A binder for this site on a bacterial corrinoid adenosyltransferase has to solve a problem of mixed chemistry. The target's helices present acidic and basic side chains close together, so a charge placed to attract one can easily repel its neighbour. Beside them, loop and helix residues form a greasy patch edged with exposed backbone groups. One nanobody has to fit both kinds of surface.

The target sequence: MSKSSVYTKTGDQDETSLVSGTRKKKSDVRIDLYGEVDELNSHLGVLRTLIPNEKTLIHNPESTLVHLQHKLFDLGSMLACESDKWESYKLPVITIHSVQLLEDEIDKMDEILPKLKNFILPGGSRAGAYSHVLRTVSRRCERKLVEFHELGHKIPENSLELLNRMSDYFFILSRYLNFAESESETIWEKGH

The starting nanobody: QVQLQESGGGLVQPGGSLRLSCAASGRTFSLYIMGWFRQAPGKGREFVASIRRSGSRTDYTDSVKGRFTISRDNAKNTMYLQMNNLKPEDTATYYCARAQEYYPLNSEDFVSHWGQGTQVTVSS

This is the structural model for those sequences.
């Protein structure tokens, strides 16, 4: 009987599948984190399809979103590889520039937007609402990266700061996209 | 889980200076907007100053602009408030505050965690 190369016996017989389900290997945490970063990058691709085509946006996020996709790919490449090989393999470095770019973008949008006086519900236009999805997925990636670091693994320089700032960026971006598309923000009413 | 501990309060003469510190536990400090509120006897807590995560942007209530300077050292998980040219009306309990995620520290409604407070008394 021939066996499909797709499912080979390696997955069925690896150490993680043979354990009673209570113990995980360090490589399992690495694979899980890589997958989270890949998912986040895929969500970014979706957001880019939802951004209004109108070229009159005072603040157009497209180039920043593309930059972030490149940085997430760089991050994934480093996470897929043991840290002692990062320099010898000449893997890309995440510089503080990417964090500063997001801070600058947040500040620009914040200057345009009315100041928040209440908690708001996530939602609005399709692009605005999806930016909130990216906000929460970025936070999940950050938690996973923190977990990975706490297990004793080295993490790429600036990577935690980048993921943290991404969630802030997507919060303000949602507000900006709603503002740009003339969508009102829904105020949370405690106990409603 | 998050613990904020203020220090540096005390008694000072009008025109004097004090430097408050707020030490934060864990890794949360560098990820959040931080700030200071104060409460005079018989009054509510009022906003004093806030600082963004990188320290790139600060905000102050009007009555302290030019006299107070907020700063942070993310490597030490510590925030500071340098208070110069102190006046009797600055007398209050000063609280370190961490913002609710995504929200500015322009109201105590947006504070997620408070410190224990440190007393500042300005009297001749």
């Amino acid at each position: 009987m021939s066996k499909s190369s797709v499912y080979t016996k390696t997955g069925d017989q690896d150490e993680t599948s043979l354990v009673s389900g209570t113990r995980k290997k360090k490589s399992d945490v690495r694979i899980d984190l890589y997958g989270e970063v890949d998912e986040l990058n895929s969500h970014l691709g979706v957001l880019r399809t939802l951004i209004p085509n109108e070229k009159t946006l005072i603040h157009n996020p497209e180039s920043t979103l593309v930059h972030l996709q490149h940085k997430l790919f760089d991050l994934g490449s480093m996470l897929a590889c043991e840290s002692d090989k990062w320099e010898s393999y000449k893997l890309p470095v995440i510089t503080i520039h990417s964090v500063q770019l997001l801070e600058d973008e947040i500040d620009k949008m914040d200057e345009i937007l009315p100041k928040l006086k209440n908690f708001i519900l996530p939602g609005g236009s399709r692009a605005g609402a999806y930016s909130h999805v990216l906000r929460t997925v970025s936070r999940r990636c950050e938690r996973k990266l923190v977990e990975f670091h706490e297990l004793g693994h080295k993490i790429p320089e600036n990577s935690l700061e980048l993921l943290n700032r991404m969630s802030d960026y997507f919060f303000i971006l949602s507000r900006y996209l709603n503002f740009a598309e003339s969508e009102s923000e829904t105020i949370w009413e405690k106990g409603h | 889980q998050v613990q904020l501990q203020e220090s540096g309060g005390g008694l000072v003469q009008p025109g004097g200076s004090l430097r408050l510190s707020c030490a934060a536990s864990g890794r949360t400090f560098s990820l959040y907007i931080m700030g200071w509120f104060r409460q005079a006897p018989g009054k509510g807590r009022e906003f004093v100053a806030s600082i963004r995560r990188s320290g790139s942007r600060t905000d102050y209530t009007d009555s302290v602009k030019g006299r107070f300077t907020i700063s942070r050292d993310n490597a030490k998980n510590t925030m500071y408030l340098q208070m110069n040219n102190l006046k009797p009306e600055d007398t209050a309990t000063y609280y370190c505050a961490r913002a609710q995620e995504y929200y500015p520290l322009n109201s105590e409604d947006f504070v997620s965690h408070w410190g224990q407070g440190t007393q500042v008394t300005v009297s001749s």

Residues are numbered sequentially along each chain, without an antibody numbering scheme. All structures and changes in binding described here were computed, and none was checked by experiment.

In the starting model, the nanobody's CDR3 loop covered the greasy patch around the target's Leu116, Phe119 and Phe171. CDR2 brought arginines to the target's Asp107 and Asp168, and Leu31 of CDR1 rested on the target's Asn164. Each design below was made from the running best, initially this starting sequence, and compared with it.

## Design 1: Tyr102Asp

Tyr102Asp, in CDR3, left computed binding about where it was. The tyrosine had packed against the target's Arg135, Ser167 and Phe171. The aspartate still touched Arg135 and Phe171, formed salt bridges with Arg135 and Arg139, and hydrogen-bonded to Ser167, but it also sat near the target's negative Asp168. That repulsion and the loss of the ring may have offset the new attractions. The mutation was not kept.

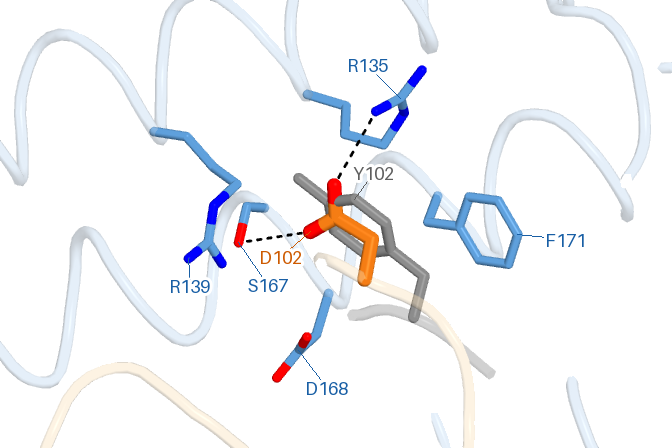
Tyr102Asp beside Arg135, Arg139, Ser167, Asp168 and Phe171, with the old side chain in gray, the new one in orange and the target's residues in blue. In every panel, a dashed line is a polar contact in that particular model; the discussion ignores those that don't recur across predictions.

## Design 2: Arg53Ser

The CDR2 mutation Arg53Ser was predicted to be harmless but no help. Arg53 had been in a conflicted position, forming a salt bridge with the target's Asp168 while lying close to the like charge of Arg165. Serine gave up both and only grazed Arg165, so the loss and the relief plausibly cancelled. The starting sequence remained the running best.

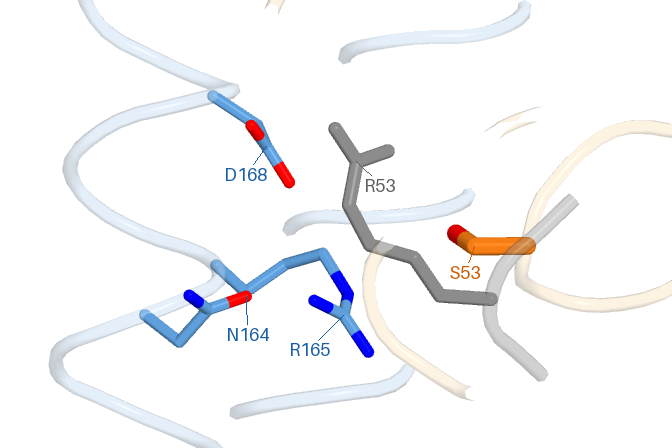
Arg53Ser near the target's Asn164, Arg165 and Asp168.

## Design 3: Leu31Phe and Glu101Gly

Together, Leu31Phe in CDR1 and Glu101Gly in CDR3 scored level with the running best. Where leucine had rested on the target's Asn164, phenylalanine also reached Leu160 and Glu161. Glycine, however, gave up the glutamate's packing and salt bridge with the target's Arg139. A gain at one position may have masked a loss at the other, but this design could not separate them. Neither was carried forward.

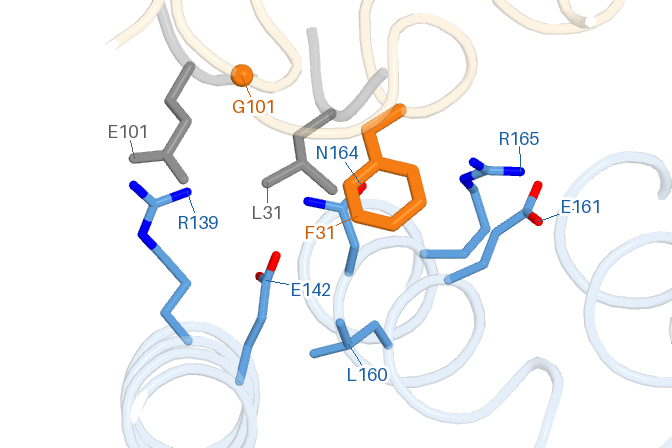
Leu31Phe and Glu101Gly, with the target's Arg139, Leu160, Glu161 and Asn164 among the residues drawn.

## Design 4: Tyr102Ile

With Tyr102Ile, computed binding went down. The model could no longer place the nanobody reliably, so there were no new contacts to compare with the tyrosine's packing on the target's Arg135, Ser167 and Phe171. Isoleucine is branched near the backbone and offers neither a flat ring nor aspartate's charge, which may make it a poor match for this partly polar spot. Tyr102 stayed.

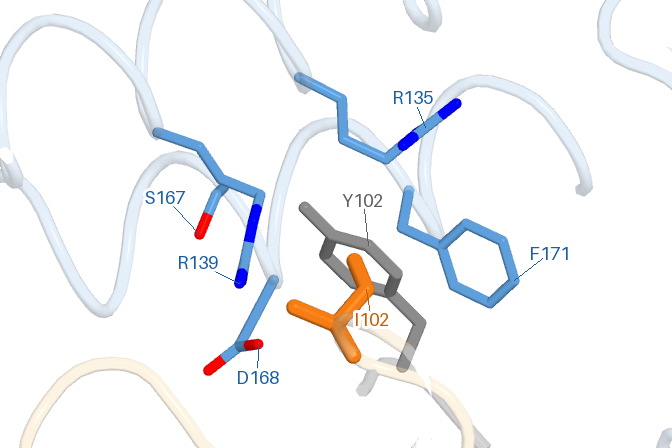
Tyr102Ile shown with the target's Arg135, Arg139, Ser167, Asp168 and Phe171.

## Design 5: Arg53Leu

Arg53Leu made no appreciable difference to predicted binding. Leucine packed against the target's Arg165, whose long hydrocarbon stem can accept a nonpolar neighbour. Like serine, though, it removed the salt bridge to Asp168 along with the repulsion, and the added packing apparently did not tip the balance. It was set aside.

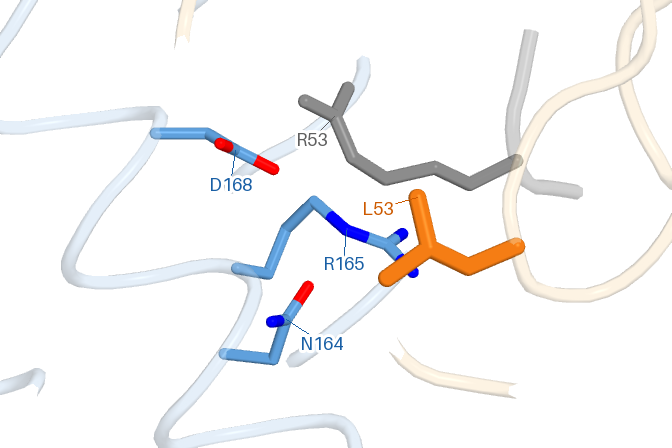
Arg53Leu next to the target's Asn164, Arg165 and Asp168.

## Design 6: Asp109Arg

Reversing a CDR3 charge with Asp109Arg was predicted to be neutral. The aspartate had only brushed the target's Phe119, whereas arginine hydrogen-bonded to Asn118 and to the backbone of Lys117. Hydrogen bonds at the rim of an interface compete with water, which may be why these brought no benefit. The running best was unchanged.

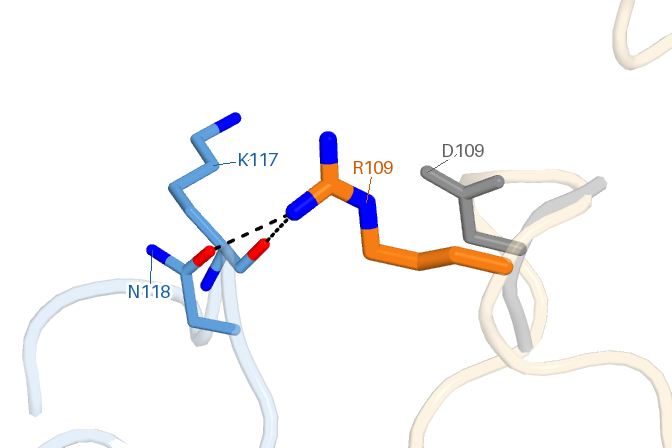
Asp109Arg beside the target's Lys117 and Asn118.

## Design 7: Phe110Arg

Phe110Arg, one step along CDR3, was expected to give a weaker binder. The phenylalanine had lain along the target's loop, against Leu116, Lys117, Asn118 and Phe119. With arginine, no dependable binding arrangement emerged. A flexible, positive side chain is probably a poor replacement for a ring on a stretch that is partly greasy and already carries a lysine. Phe110 was retained.

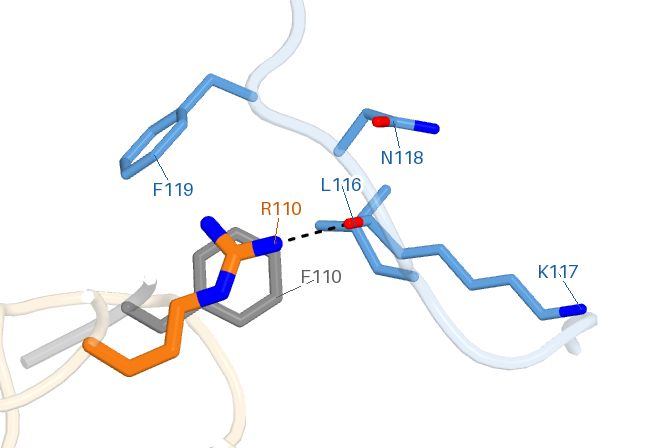
Phe110Arg shown with the target's loop from Leu116 to Phe119.

## Design 8: Arg53Glu

Arg53Glu sent computed binding up. Glutamate packed on the target's Arg165, putting a negative charge where there had been a repelling positive one. It also lost the salt bridge to Asp168 and lay close to both that residue and the target's Glu103, so the contacts explain the gain only in part. Since serine and leucine had not helped, removing the arginine was evidently not enough, and complementing Arg165 may have mattered. This design became the running best.

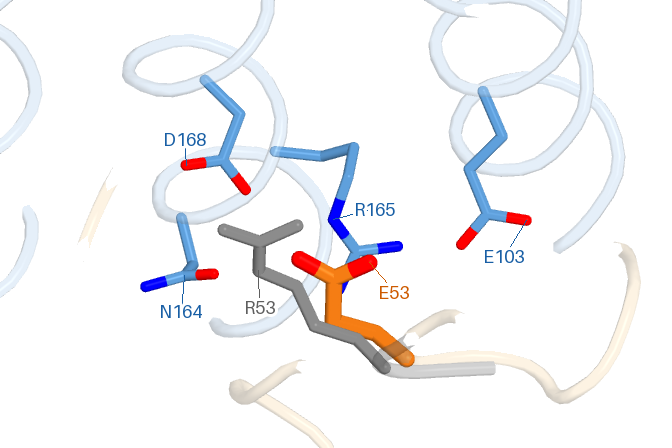
Arg53Glu among the target's Glu103, Asn164, Arg165 and Asp168.

## Design 9: Ser112Ala

The CDR3 mutation Ser112Ala was predicted to be harmful. Neither serine nor alanine made any lasting contact with the target, so the interface offers no explanation. The hydroxyl might help support the loop's shape, but that is a guess. Serine was kept.

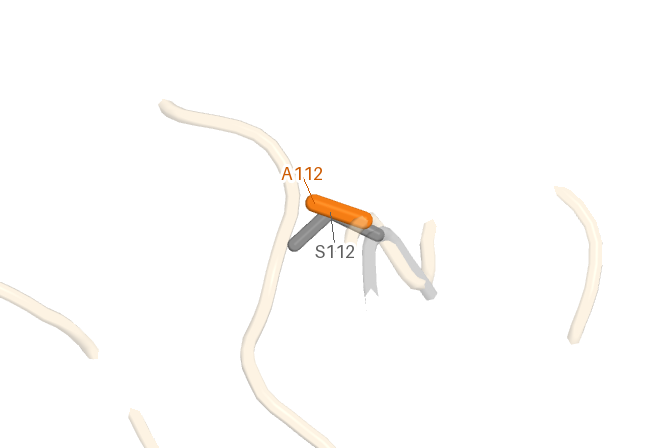
Ser112Ala, with no target residue close enough to be drawn.

## Design 10: Gln100Met

The modelled interface improved with Gln100Met in CDR3. Both side chains packed on the target's Phe119, so the difference seems to lie in the quality of that contact. Methionine is about as long and flexible as glutamine but replaces the polar amide with a thioether, which sits well against an aromatic ring and costs less to take out of water. Met100 joined Glu53 in the running best.

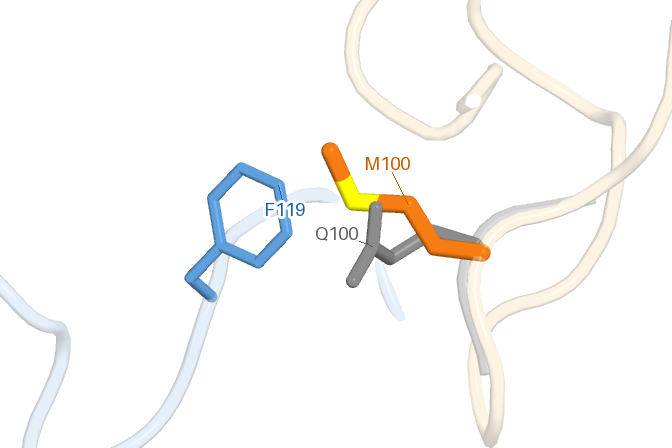
Gln100Met against the target's Phe119.

## Design 11: Phe29Tyr

Phe29Tyr, in CDR1, scored below the running best. The phenylalanine had no stable contact with the target, while the tyrosine packed on the target's Val146. Elsewhere, the nanobody's Leu31 came away from Asn164, its Glu53 stopped packing on Arg165, and its Glu101 moved near the like charge of Asp168. The added hydroxyl seems to have shifted the binding arrangement at the expense of established contacts, and it was dropped.

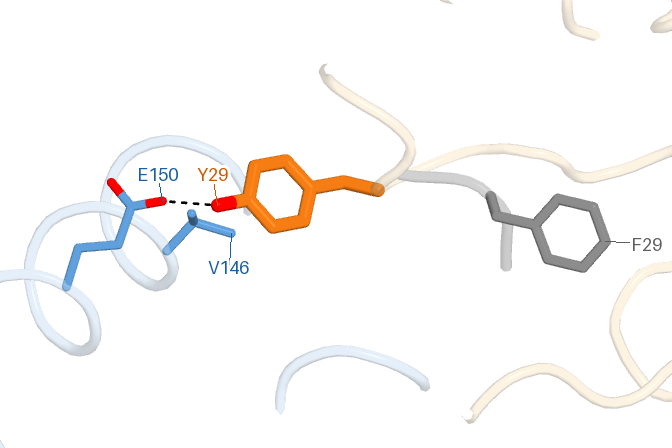
Phe29Tyr near the target's Val146 and Glu150, with the old binder laid onto the new pose.

## Design 12: Glu53Tyr

Computed binding held steady with Glu53Tyr. In the running best, Glu53 formed a salt bridge with the target's Arg165 but remained near the acidic Glu103 and Asp168. Tyrosine packed on Glu103 and Arg165 and hydrogen-bonded to Asp168. Nearby, the nanobody's Arg52 gained a salt bridge to the target's Asp110, and its Ser56 lost a hydrogen bond to Glu103. The exchange appeared to be an even one, and Glu53 stayed in place.

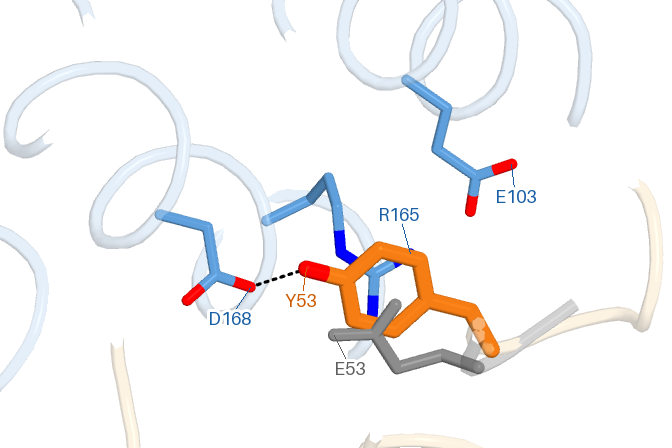
Glu53Tyr among the target's Glu103, Arg165 and Asp168.

## Design 13: Leu31Phe and Glu53Tyr

Combining Leu31Phe with Glu53Tyr was predicted to be helpful. Leu31 by now touched the target's Leu160, Glu161 and Asn164, and phenylalanine covered the same residues with a larger, flatter surface. Tyr53 again traded the glutamate's salt bridge for packing on the target's Glu103 and Arg165 and a hydrogen bond to Asp168, and here it packed on Asp168 too.

Because Glu53Tyr alone had been neutral, adding Phe31 made the difference in this setting. It was never tested by itself, however, so its benefit may depend on the tyrosine. Both mutations entered the running best, alongside Met100.

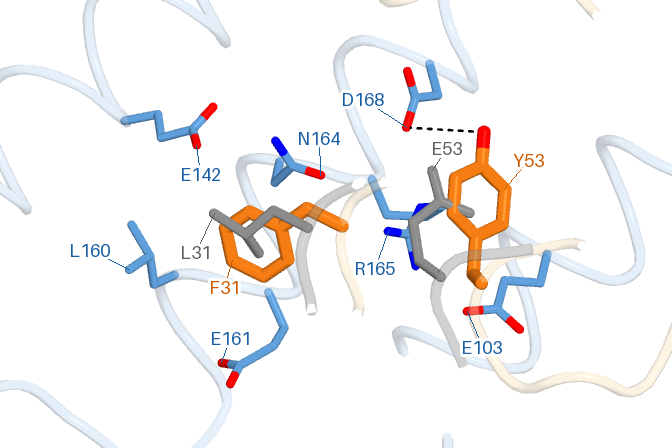
Leu31Phe and Glu53Tyr, with the target's Glu103, Leu160, Glu161, Asn164, Arg165 and Asp168 among the residues drawn.

## Design 14: Asp109Leu

Asp109Leu neither raised nor lowered predicted binding to any clear degree. Leucine packed on the target's Phe119, which the aspartate had only skimmed. With acidic, basic and nonpolar side chains all faring alike, position 109 looked peripheral to the interface. The aspartate was left as it was.

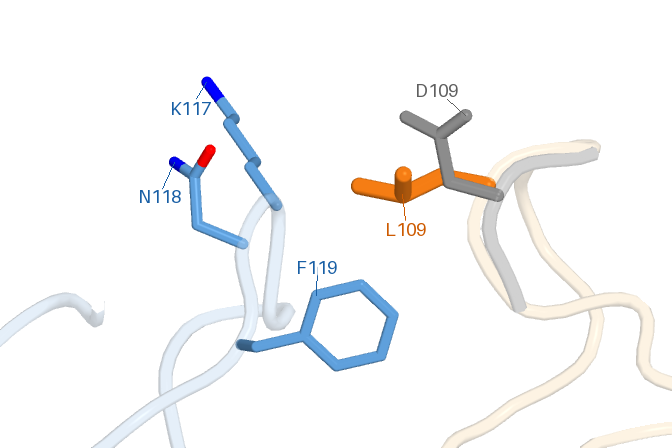
Asp109Leu beside the target's Lys117, Asn118 and Phe119.

## Design 15: Phe29Tyr

Phe29Tyr, now made in the running best that carried Phe31 and Tyr53, caused the modelled interface to deteriorate. Unlike the phenylalanine, which made no regular contact, the tyrosine hydrogen-bonded to the target's Glu142, made a backbone hydrogen bond with Arg165, and packed on Leu160, Glu161 and Asn164. The nanobody's Phe31 lost its hold on that same patch. As before, Tyr29 seemed to gain contacts by displacing others, and it was not adopted.

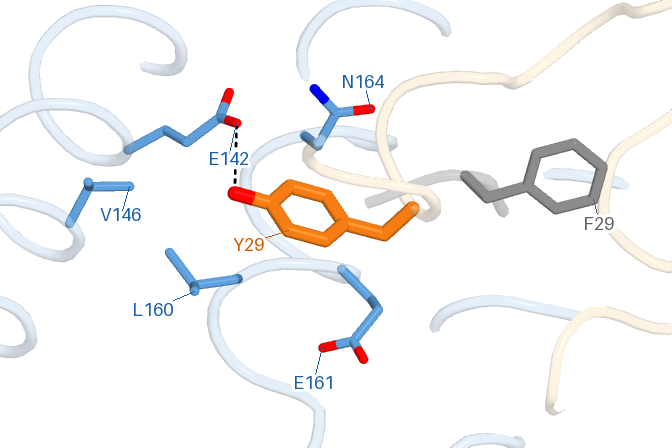
Phe29Tyr near the target's Glu142, Leu160, Glu161 and Asn164, with the old binder laid onto the new pose.

## Design 16: Met100Phe and Tyr102Gln

The pair Met100Phe and Tyr102Gln lowered computed binding. Phenylalanine packed on the target's Phe119, as methionine had. Glutamine kept the tyrosine's contacts with Asp168 and Phe171 and hydrogen-bonded to Ser167, but no longer reached Arg135. In CDR2, Arg52 lost its salt bridges to the target's Asp107 and Asp110, suggesting a disturbance across the interface. Either mutation could have been responsible, and neither was kept.

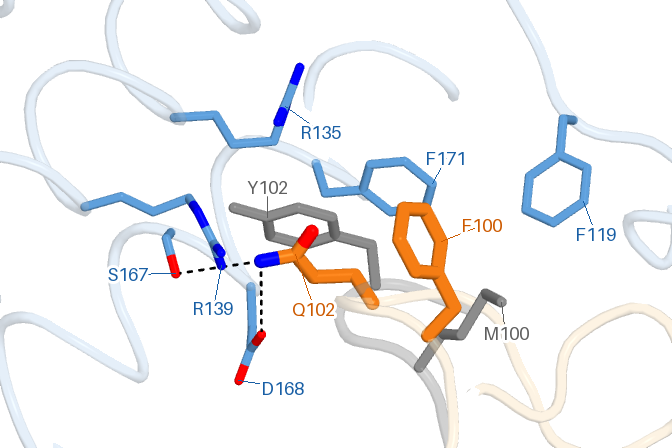
Met100Phe and Tyr102Gln with the target's Phe119, Arg135, Ser167, Asp168 and Phe171.

## Design 17: Arg57Trp and Phe110Ser

With Arg57Trp in CDR2 and Phe110Ser in CDR3, the nanobody was expected to be a much weaker binder. Arg57 had packed on the target's Asp107 and formed a salt bridge with its Asp110, while the nanobody's Phe110 had covered the loop from Leu116 to Phe119. The mutant could not be positioned with any certainty. Losing the ring fits the earlier result with Phe110Arg, but the two mutations' shares could not be separated. Both were discarded.

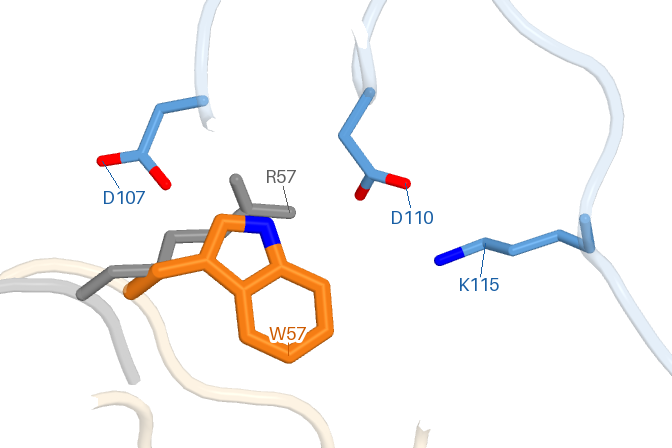
Arg57Trp shown with the target's Asp107, Asp110 and Lys115.

## What the predictions favor at this site

The best design overall was design 13, which differed from the start by Leu31Phe, Arg53Tyr and Gln100Met. It scored far above the starting nanobody in predicted binding, and its interface was modelled with confidence.

The final sequence: QVQLQESGGGLVQPGGSLRLSCAASGRTFSFYIMGWFRQAPGKGREFVASIRYSGSRTDYTDSVKGRFTISRDNAKNTMYLQMNNLKPEDTATYYCARAMEYYPLNSEDFVSHWGQGTQVTVSS

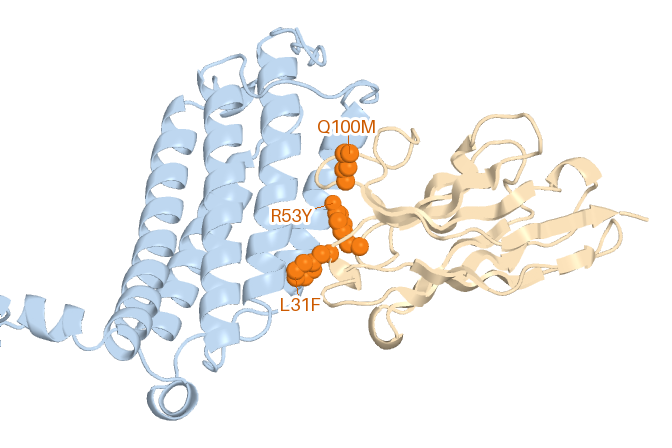
The whole final complex, with the target in pale blue, the binder in pale orange and the side chains that differ from the start as orange spheres.

On the target's greasy patch, the predictions favor aromatic and nonpolar side chains from CDR3: phenylalanine at 110 along the loop, methionine at 100 against Phe119, and tyrosine at 102 between Arg135 and Phe171, where aspartate was also tolerated. The nanobody's Tyr103 packed on Leu116, Phe119 and Phe171, and it and Asn106 hydrogen-bonded to the loop's backbone, though neither was varied.

On the helices, the final model matched charges where the target offered one sign. The nanobody's Arg52 and Arg57 faced the target's Asp107 and Asp110, and its Glu101 faced Arg139, although none was tested alone. Where the target mixed charges, around Glu103, Arg165 and Asp168, the predictions favor glutamate or tyrosine at binder position 53, and the best pairing was tyrosine there with phenylalanine at 31 over the target's Leu160, Glu161 and Asn164.

They argue against giving up the ring at binder position 110, or placing isoleucine at 102, tyrosine at 29 or alanine at 112. Extra contacts from position 109 brought no predicted gain. What the models favor is a binder that keeps its aromatic anchors and improves the chemistry of the contacts it already makes.